User: How can a binder grip a site where greasy loop side chains lie beside helices bearing acids and amides, when covering a polar group costs it its water? The target is the S23 ribosomal protein from Coriobacteriia, and the binder is a 78-residue minibinder.

Target: MRTVAVDWIYMSGVLARNRTLSQFEFYRNAIAIRVEVNRLMAKDKVCPKAFRLLNGVPTVETARSIVYNINRADHFYPNTSANVIERRKYITLAIADCDQLLQDMQCLIAMDVTSNVNVFERVTLMIDREIELLKGYRKSVKLTGAQTPEQRLAALEEEIERLRSV

Starting binder: MSAEERQALRDAADLTAAFREIQRRYWEAAANGMTYKEFLLGIDPDEFLREPPFRGMSPEAKREFRRAMREAQRSLRR

The two are predicted to dock like this:
């Protein structure tokens, strides 16, 4: 049995109907990160109640934000230059969320309030993998489909107007 | 969405931003050799809240920020 390179097909836009996010490792991994972060922040030995609002809540919100930004990126089908830019932007924001989560774990360790810092080992590896996957996804985002000269002109005019809005 | 719901969402976002700024300042202090305990116990929550953009936080968000900071500070003194 040949496993279709779903990330490649999705990234190229060739089979739009087959672009179910759940088929992609970067999406499944983002969900897994969110679940693990929520599990960790709920443990008093990891994030004591006194630091729930200062550290726990922002950390959980950032893990949610990874998934949020991936879903946003998915809604910009790359058939126009503007959509390519938007999709890449949201992937970049998801990468930034991952970097923030790594810093959040480092902060909890530096605060010396977590009784066993080894609890962060697995999620840190998951986040490192996610950054790698998202960088690959971002690189693969390309304008899809042939456009008529009229369609290209319209897309360029839209892009120019967007760039001029300051 | 009701006005109350919009304000609650804005308050939650403002609180997150405030706590993120506290974390950012910790890393600056840590680069100069300060422990987290020394850093956090040195924060005056009222003085922090007078700075832009936190000065514009709602009274409810400011009360929650003070409560959370004081609870964390008490925890560290123990």
């Amino acid at each position: 049995m040949r496993t279709v390179a779903v990330d490649w097909i999705y990234m190229s836009g060739v089979l739009a109907r087959n672009r179910t996010l759940s088929q992609f490792e970067f999406y499944r991994n983002a969900i897994a990160i969110r679940v693990e972060v929520n599990r960790l922040m709920a443990k008093d030995k990891v994030c004591p109640k006194a630091f729930r609002l200062l550290n726990g809540v922002p950390t959980v919100e950032t893990a949610r934000s990874i998934v949020y930004n991936i879903n946003r990126a998915d809604h910009f089908y790359p058939n126009t230059s503007a959509n390519v830019i938007e999709r890449r932007k949201y992937i970049t924001l998801a990468i930034a969320d991952c970097d923030q989560l790594l810093q959040d774990m480092q902060c909890l360790i530096a605060m010396d309030v977590t009784s066993n810092v080894n609890v962060f080992e697995r999620v840190t590896l998951m986040i490192d993998r996610e950054i790698e996957l998202l960088k690959g996804y971002r690189k693969s985002v390309k304008l899809t489909g042939a456009q008529t000269p009229e369609q290209r002109l319209a897309a360029l005019e839209e892009e120019i107007e967007r760039l001029r809005s300051v | 969405m009701s006005a109350e719901e919009r304000q609650a969402l804005r308050d939650a976002a403002d609180l997150t931003a405030a706590f993120r700024e506290i974390q950012r300042r910790y890393w600056e202090a840590a680069a100069n050799g300060m422990t987290y305990k020394e850093f956090l116990l040195g924060i005056d929550p009222d003085e922090f809240l007078r700075e832009p953009p936190f000065r514009g936080m709602s009274p409810e968000a400011k009360r929650e920020f003070r409560r959370a900071m004081r609870e964390a500070q008490r925890s560290l003194r123990r």

Advisor: All structures and binding outcomes here are computed, not measured. Each trial makes a mutation in the template, meaning the best design so far, and is judged against it.

User: Does the phenylalanine 19 to glutamine variant retain less affinity than the template?

Advisor: Yes, it is predicted to retain less. Phe19, in the binder's first helix, rests against the target's loop residues Leu53 and Leu54. Glutamine hydrogen-bonds to the Leu53 backbone and touches target Leu54 and Pro58, but binder Glu64 and Ala72 lose their loop leucine contacts. The bond probably cannot repay the loss of the ring.

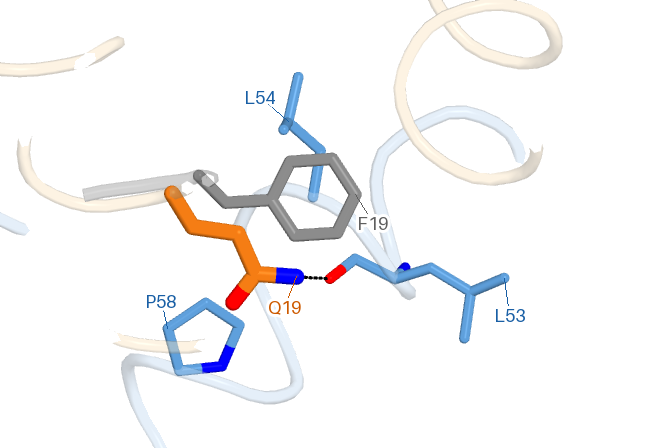
Phenylalanine 19 to glutamine, with the old side chain gray, the new one orange, and target Leu53, Leu54 and Pro58 blue. These views use one predicted model apiece and draw its polar contacts as dashes; only those that persist from model to model count as bonds in the text.

User: Is glutamine 23 to serine an upgrade?

Advisor: No, it's a large predicted downgrade. In the first helix, Gln23 only grazes target Leu54, Asn55, Asp104 and Cys107, and the serine variant cannot be placed reliably. Such light contacts don't explain the loss.

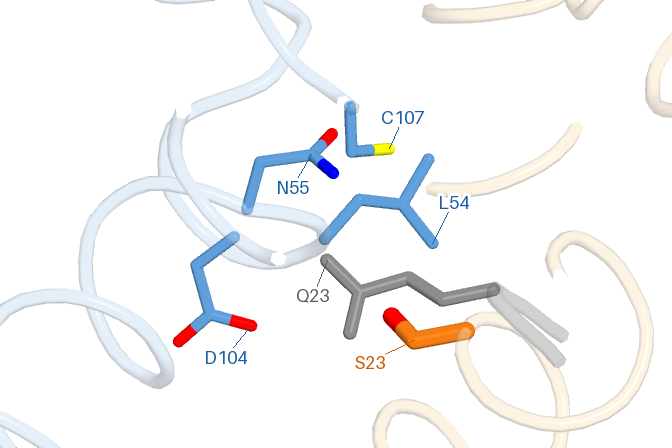
Glutamine 23 to serine, near target Leu54, Asn55, Asp104 and Cys107.

User: So if I mutate tryptophan 27 to tyrosine, does binding go down?

Advisor: Yes, predicted binding drops sharply. Trp27, also in the first helix, covers target Gln103, Gln106 and Cys107. Tyrosine adds a hydrogen bond to target Asp104 but gives up Gln106, while binder Ala72 loses target Leu54. The broader ring seems to suit this helical surface better.

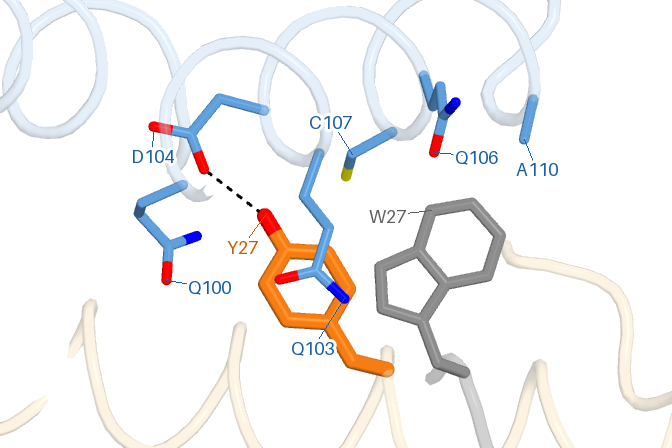
Tryptophan 27 to tyrosine, near target Gln103, Asp104, Gln106 and Cys107.

User: Does alanine 72 to phenylalanine strengthen binding?

Advisor: No, modelled binding gets much weaker. Ala72, in the fourth helix, nestles against target Phe51 and Leu54. The variant has no dependable docked arrangement, perhaps because a ring won't fit there.

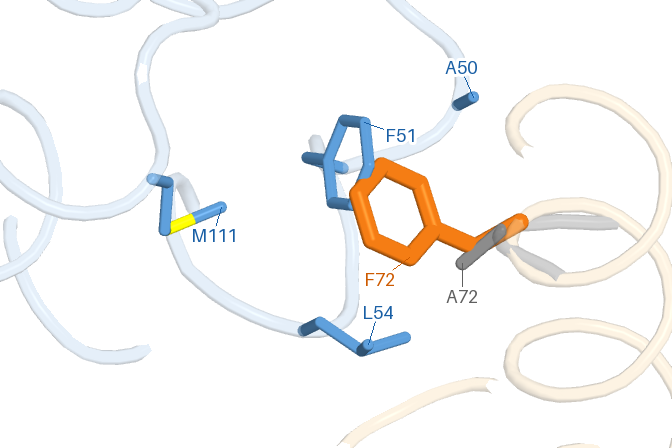
Alanine 72 to phenylalanine, overlaid on the template's pose, near target Phe51 and Leu54.

User: Should glutamate 64 to tyrosine be avoided?

Advisor: Yes, computed binding falls steeply. Glu64, in the fourth helix, leans on target Leu53. With tyrosine the binder's placement is uncertain, so the cause stays unclear.

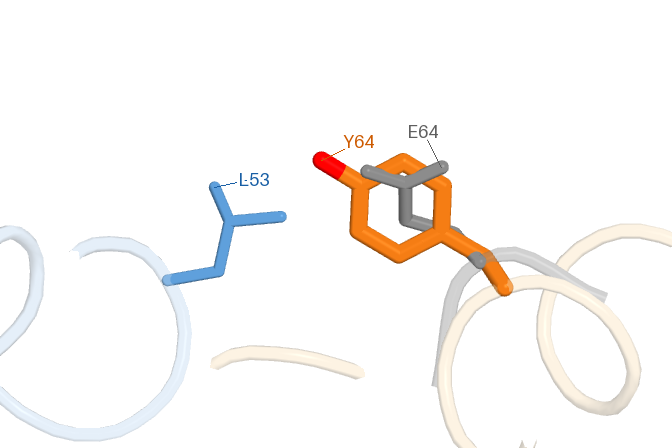
Glutamate 64 to tyrosine, beside target Leu53.

User: Does the alanine 68 to glutamine variant retain less affinity?

Advisor: Yes, far less is expected. The methyl of Ala68, in the same helix, meets target Leu53. Glutamine may crowd the loop, though no trustworthy complex emerges to show it.

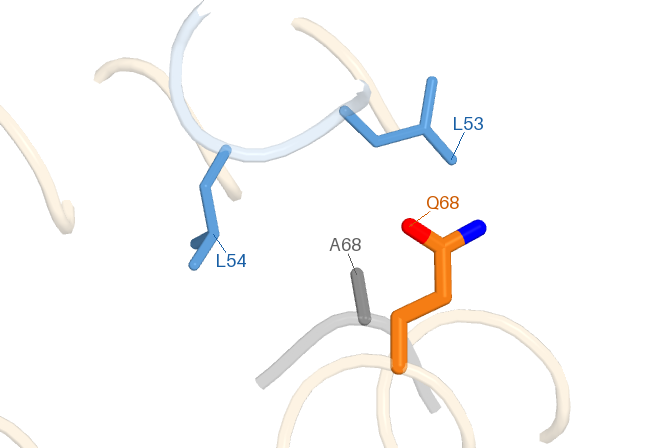
Alanine 68 to glutamine, beside target Leu53 and Leu54.

User: Is threonine 16 to isoleucine an upgrade?

Advisor: Yes, it's a predicted upgrade. Thr16, in the first helix, touches target Pro58 and hydrogen-bonds to target Glu61. Isoleucine gives up that bond but lies against both residues and neighbouring Val57. Binder Phe19 also gains target Pro58, while binder Ala72 loses target Leu54. Extra nonpolar contact plausibly outweighs the hydrogen bond. This variant replaces the starting design as the template.

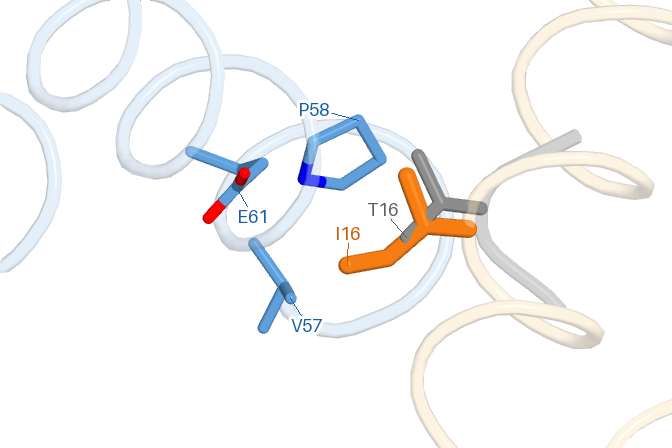
Threonine 16 to isoleucine, near target Val57, Pro58 and Glu61.

User: If I then mutate isoleucine 16 to tryptophan, does binding go down?

Advisor: Yes, it drops heavily in the prediction. Tryptophan keeps target Pro58 and Glu61 but misses Val57, and binder Phe19 no longer reaches Pro58. Shape apparently matters more than bulk here.

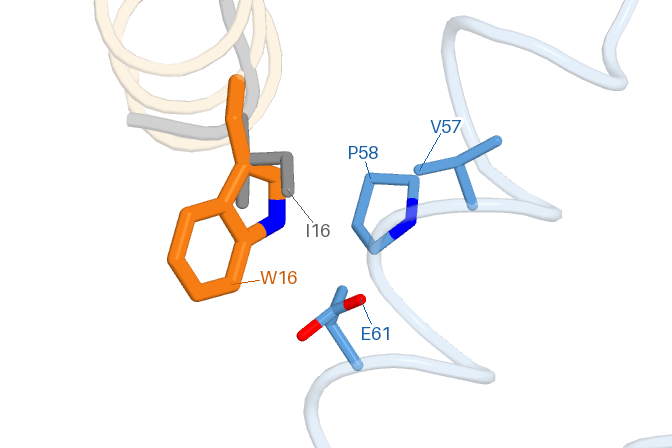
Isoleucine 16 to tryptophan, near target Val57, Pro58 and Glu61.

User: Does glutamine 23 to asparagine strengthen binding?

Advisor: No, predicted binding gets far weaker. In this template, Gln23 hydrogen-bonds to the backbone of target Leu54. Asparagine, a methylene shorter, bonds to target Asn55 instead. Binder Ile22 gains Leu54, but binder Phe19 and Arg20 lose target Pro58 and Gln100, respectively. The shorter amide may shift how the helix sits.

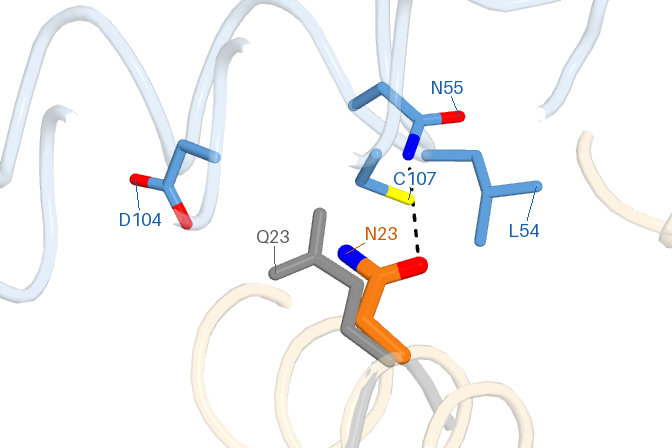
Glutamine 23 to asparagine, near target Leu54 and Asn55.

User: Should arginine 20 to lysine be avoided?

Advisor: Yes, modelled binding drops. From the first helix, Arg20 forms a salt bridge with target Asp104, hydrogen-bonds to target Thr62 and the Pro58 backbone, and lies along Pro58 and Gln100. Lysine still touches Pro58 and bonds to Thr62, but pairs with target Glu61 and loses the rest, although binder Ile22 gains target Leu54. Arginine's branched guanidinium probably links the target's helices in a way an amine cannot.

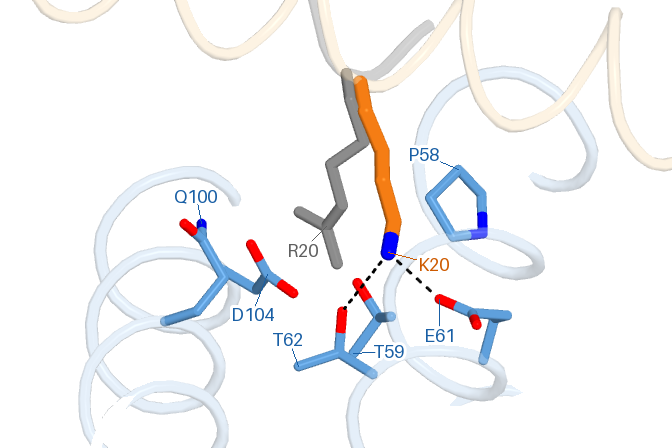
Arginine 20 to lysine, near target Pro58, Glu61, Thr62, Gln100 and Asp104.

User: Does the glutamate 71 to threonine variant retain less affinity?

Advisor: No, its predicted affinity is about the same. Either side chain touches target Ala50 from the fourth helix, suggesting the charge matters little. Binder Ile22 again gains target Leu54. The template keeps glutamate.

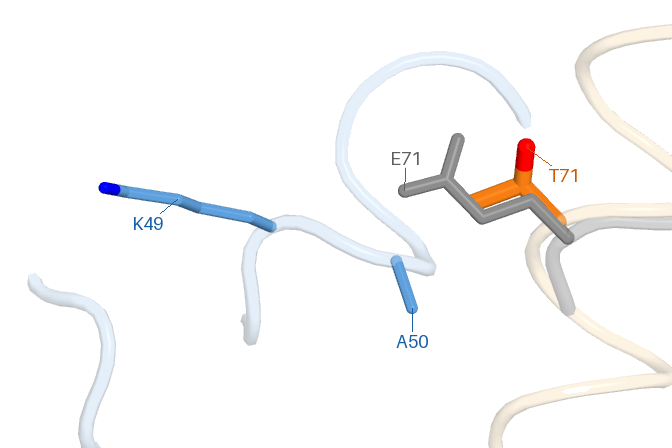
Glutamate 71 to threonine, beside target Lys49 and Ala50.

User: Is tyrosine 26 to phenylalanine an upgrade?

Advisor: Yes, it's a large computed upgrade. At this first-helix position, both rings sit on target Cys107 and Ala110. With the hydroxyl gone, binder Trp27 gains Ala110 and binder Tyr36 gains target Phe51, though binder Phe19 loses target Pro58. Removing a polar group from a nonpolar patch may make burial cheaper and let its neighbours settle closer. Phe26 joins Ile16 in the template.

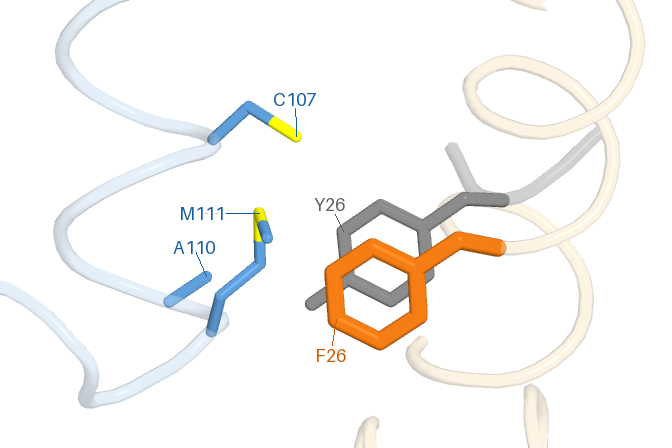
Tyrosine 26 to phenylalanine, near target Cys107, Ala110 and Met111.

User: So if I mutate phenylalanine 19 to asparagine, does binding go down?

Advisor: Yes, it is expected to drop greatly. Asparagine keeps target Leu54 but swaps packing against Leu53 for a bond to its backbone. Binder Ile16 loses target Val57, and Leu54 loses binder Gln23 and Leu40 while gaining Ala68. As with glutamine, an amide looks a poor substitute for a ring among leucines.

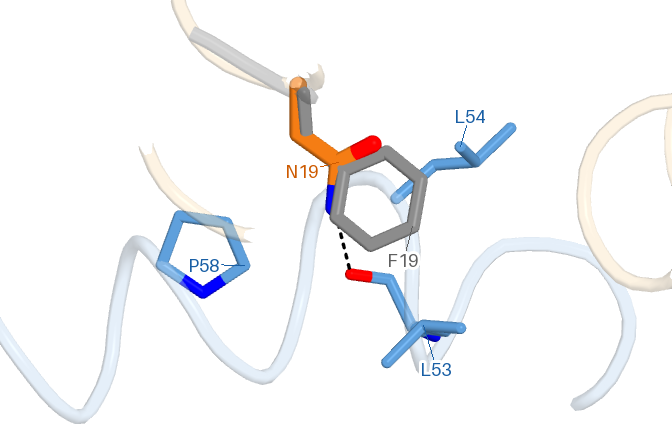
Phenylalanine 19 to asparagine, near target Leu53, Leu54 and Pro58.

User: Does glutamine 23 to asparagine strengthen binding with Phe26 in place?

Advisor: No, modelled binding again gets far weaker. This time asparagine bonds to both target Asn55 and the Leu54 backbone, so losing that backbone bond cannot be the common cause. Binder Phe26 gains target Met111, but binder Arg20 and Trp27 lose target Gln100 and Ala110, respectively. Glutamine's length may be what keeps its neighbours seated.

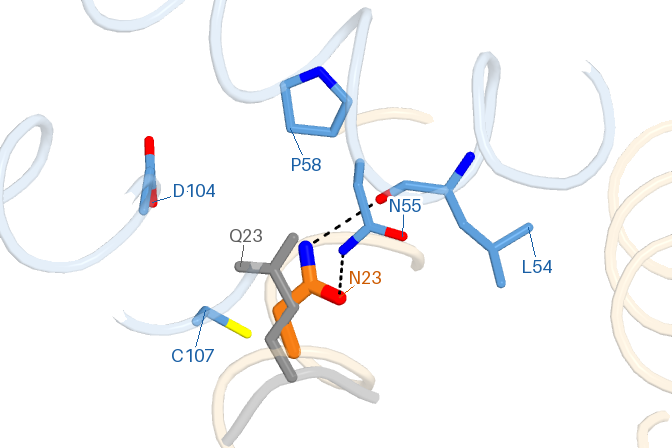
Glutamine 23 to asparagine, near target Leu54, Asn55 and Pro58.

User: Should leucine 15 to alanine be avoided?

Advisor: Yes, predicted binding drops a long way. Neither side chain makes lasting target contact from this first-helix position, and binder Phe19 even regains target Pro58. The contacts don't explain this result.

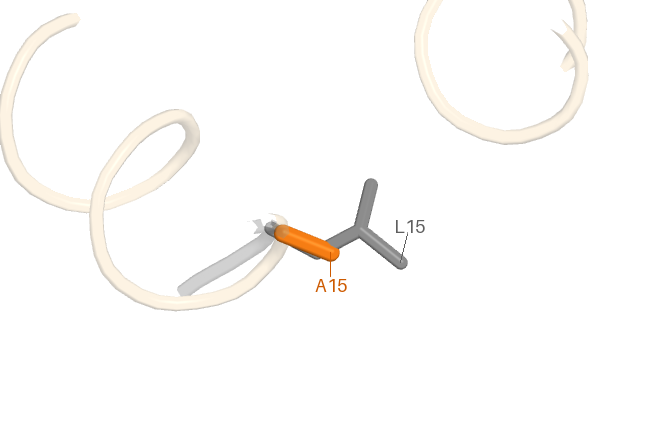
Leucine 15 to alanine, with no target residue near enough to draw.

User: Which design comes out best overall?

Advisor: The one carrying threonine 16 to isoleucine and tyrosine 26 to phenylalanine. Its interface is modelled with confidence, and it is predicted to bind far better than the start.

Final binder: MSAEERQALRDAADLIAAFREIQRRFWEAAANGMTYKEFLLGIDPDEFLREPPFRGMSPEAKREFRRAMREAQRSLRR

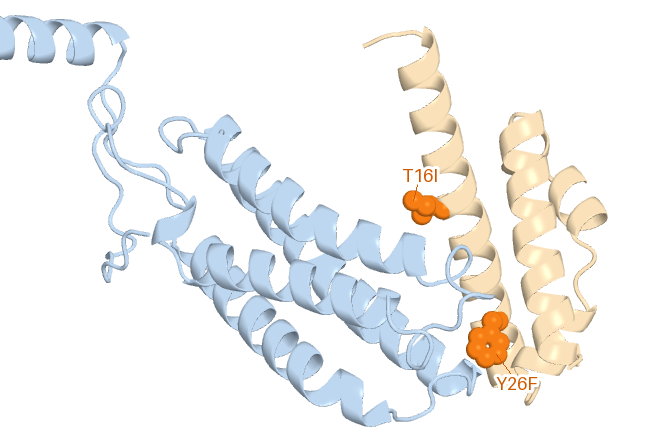
The final complex, with the target pale blue, the binder pale orange, and binder Ile16 and Phe26 as orange spheres.

User: What does this target want from a binder?

Advisor: The predictions favor a first helix with well-fitted nonpolar side chains: Ile16 on target Val57 and Pro58, Phe19 on target Leu53 and Leu54, and Phe26 and Trp27 around target Cys107 and Ala110. They also favor long polar side chains between these, with Arg20 reaching target Thr62 and Asp104, and Gln23 reaching the loop backbone. Binder Tyr36, Leu40, Met69 and Leu76, all untested, add cover around target Phe51 and Leu54.

The predictions disfavor amides at binder position 19, shorter residues at 23, tryptophan at 16, lysine at 20, tyrosine at 26, 27 or 64, and the larger replacements tried for Ala68 and Ala72. Position 71 tolerates threonine, while Leu15 appears worth keeping despite its lack of steady contact with the target.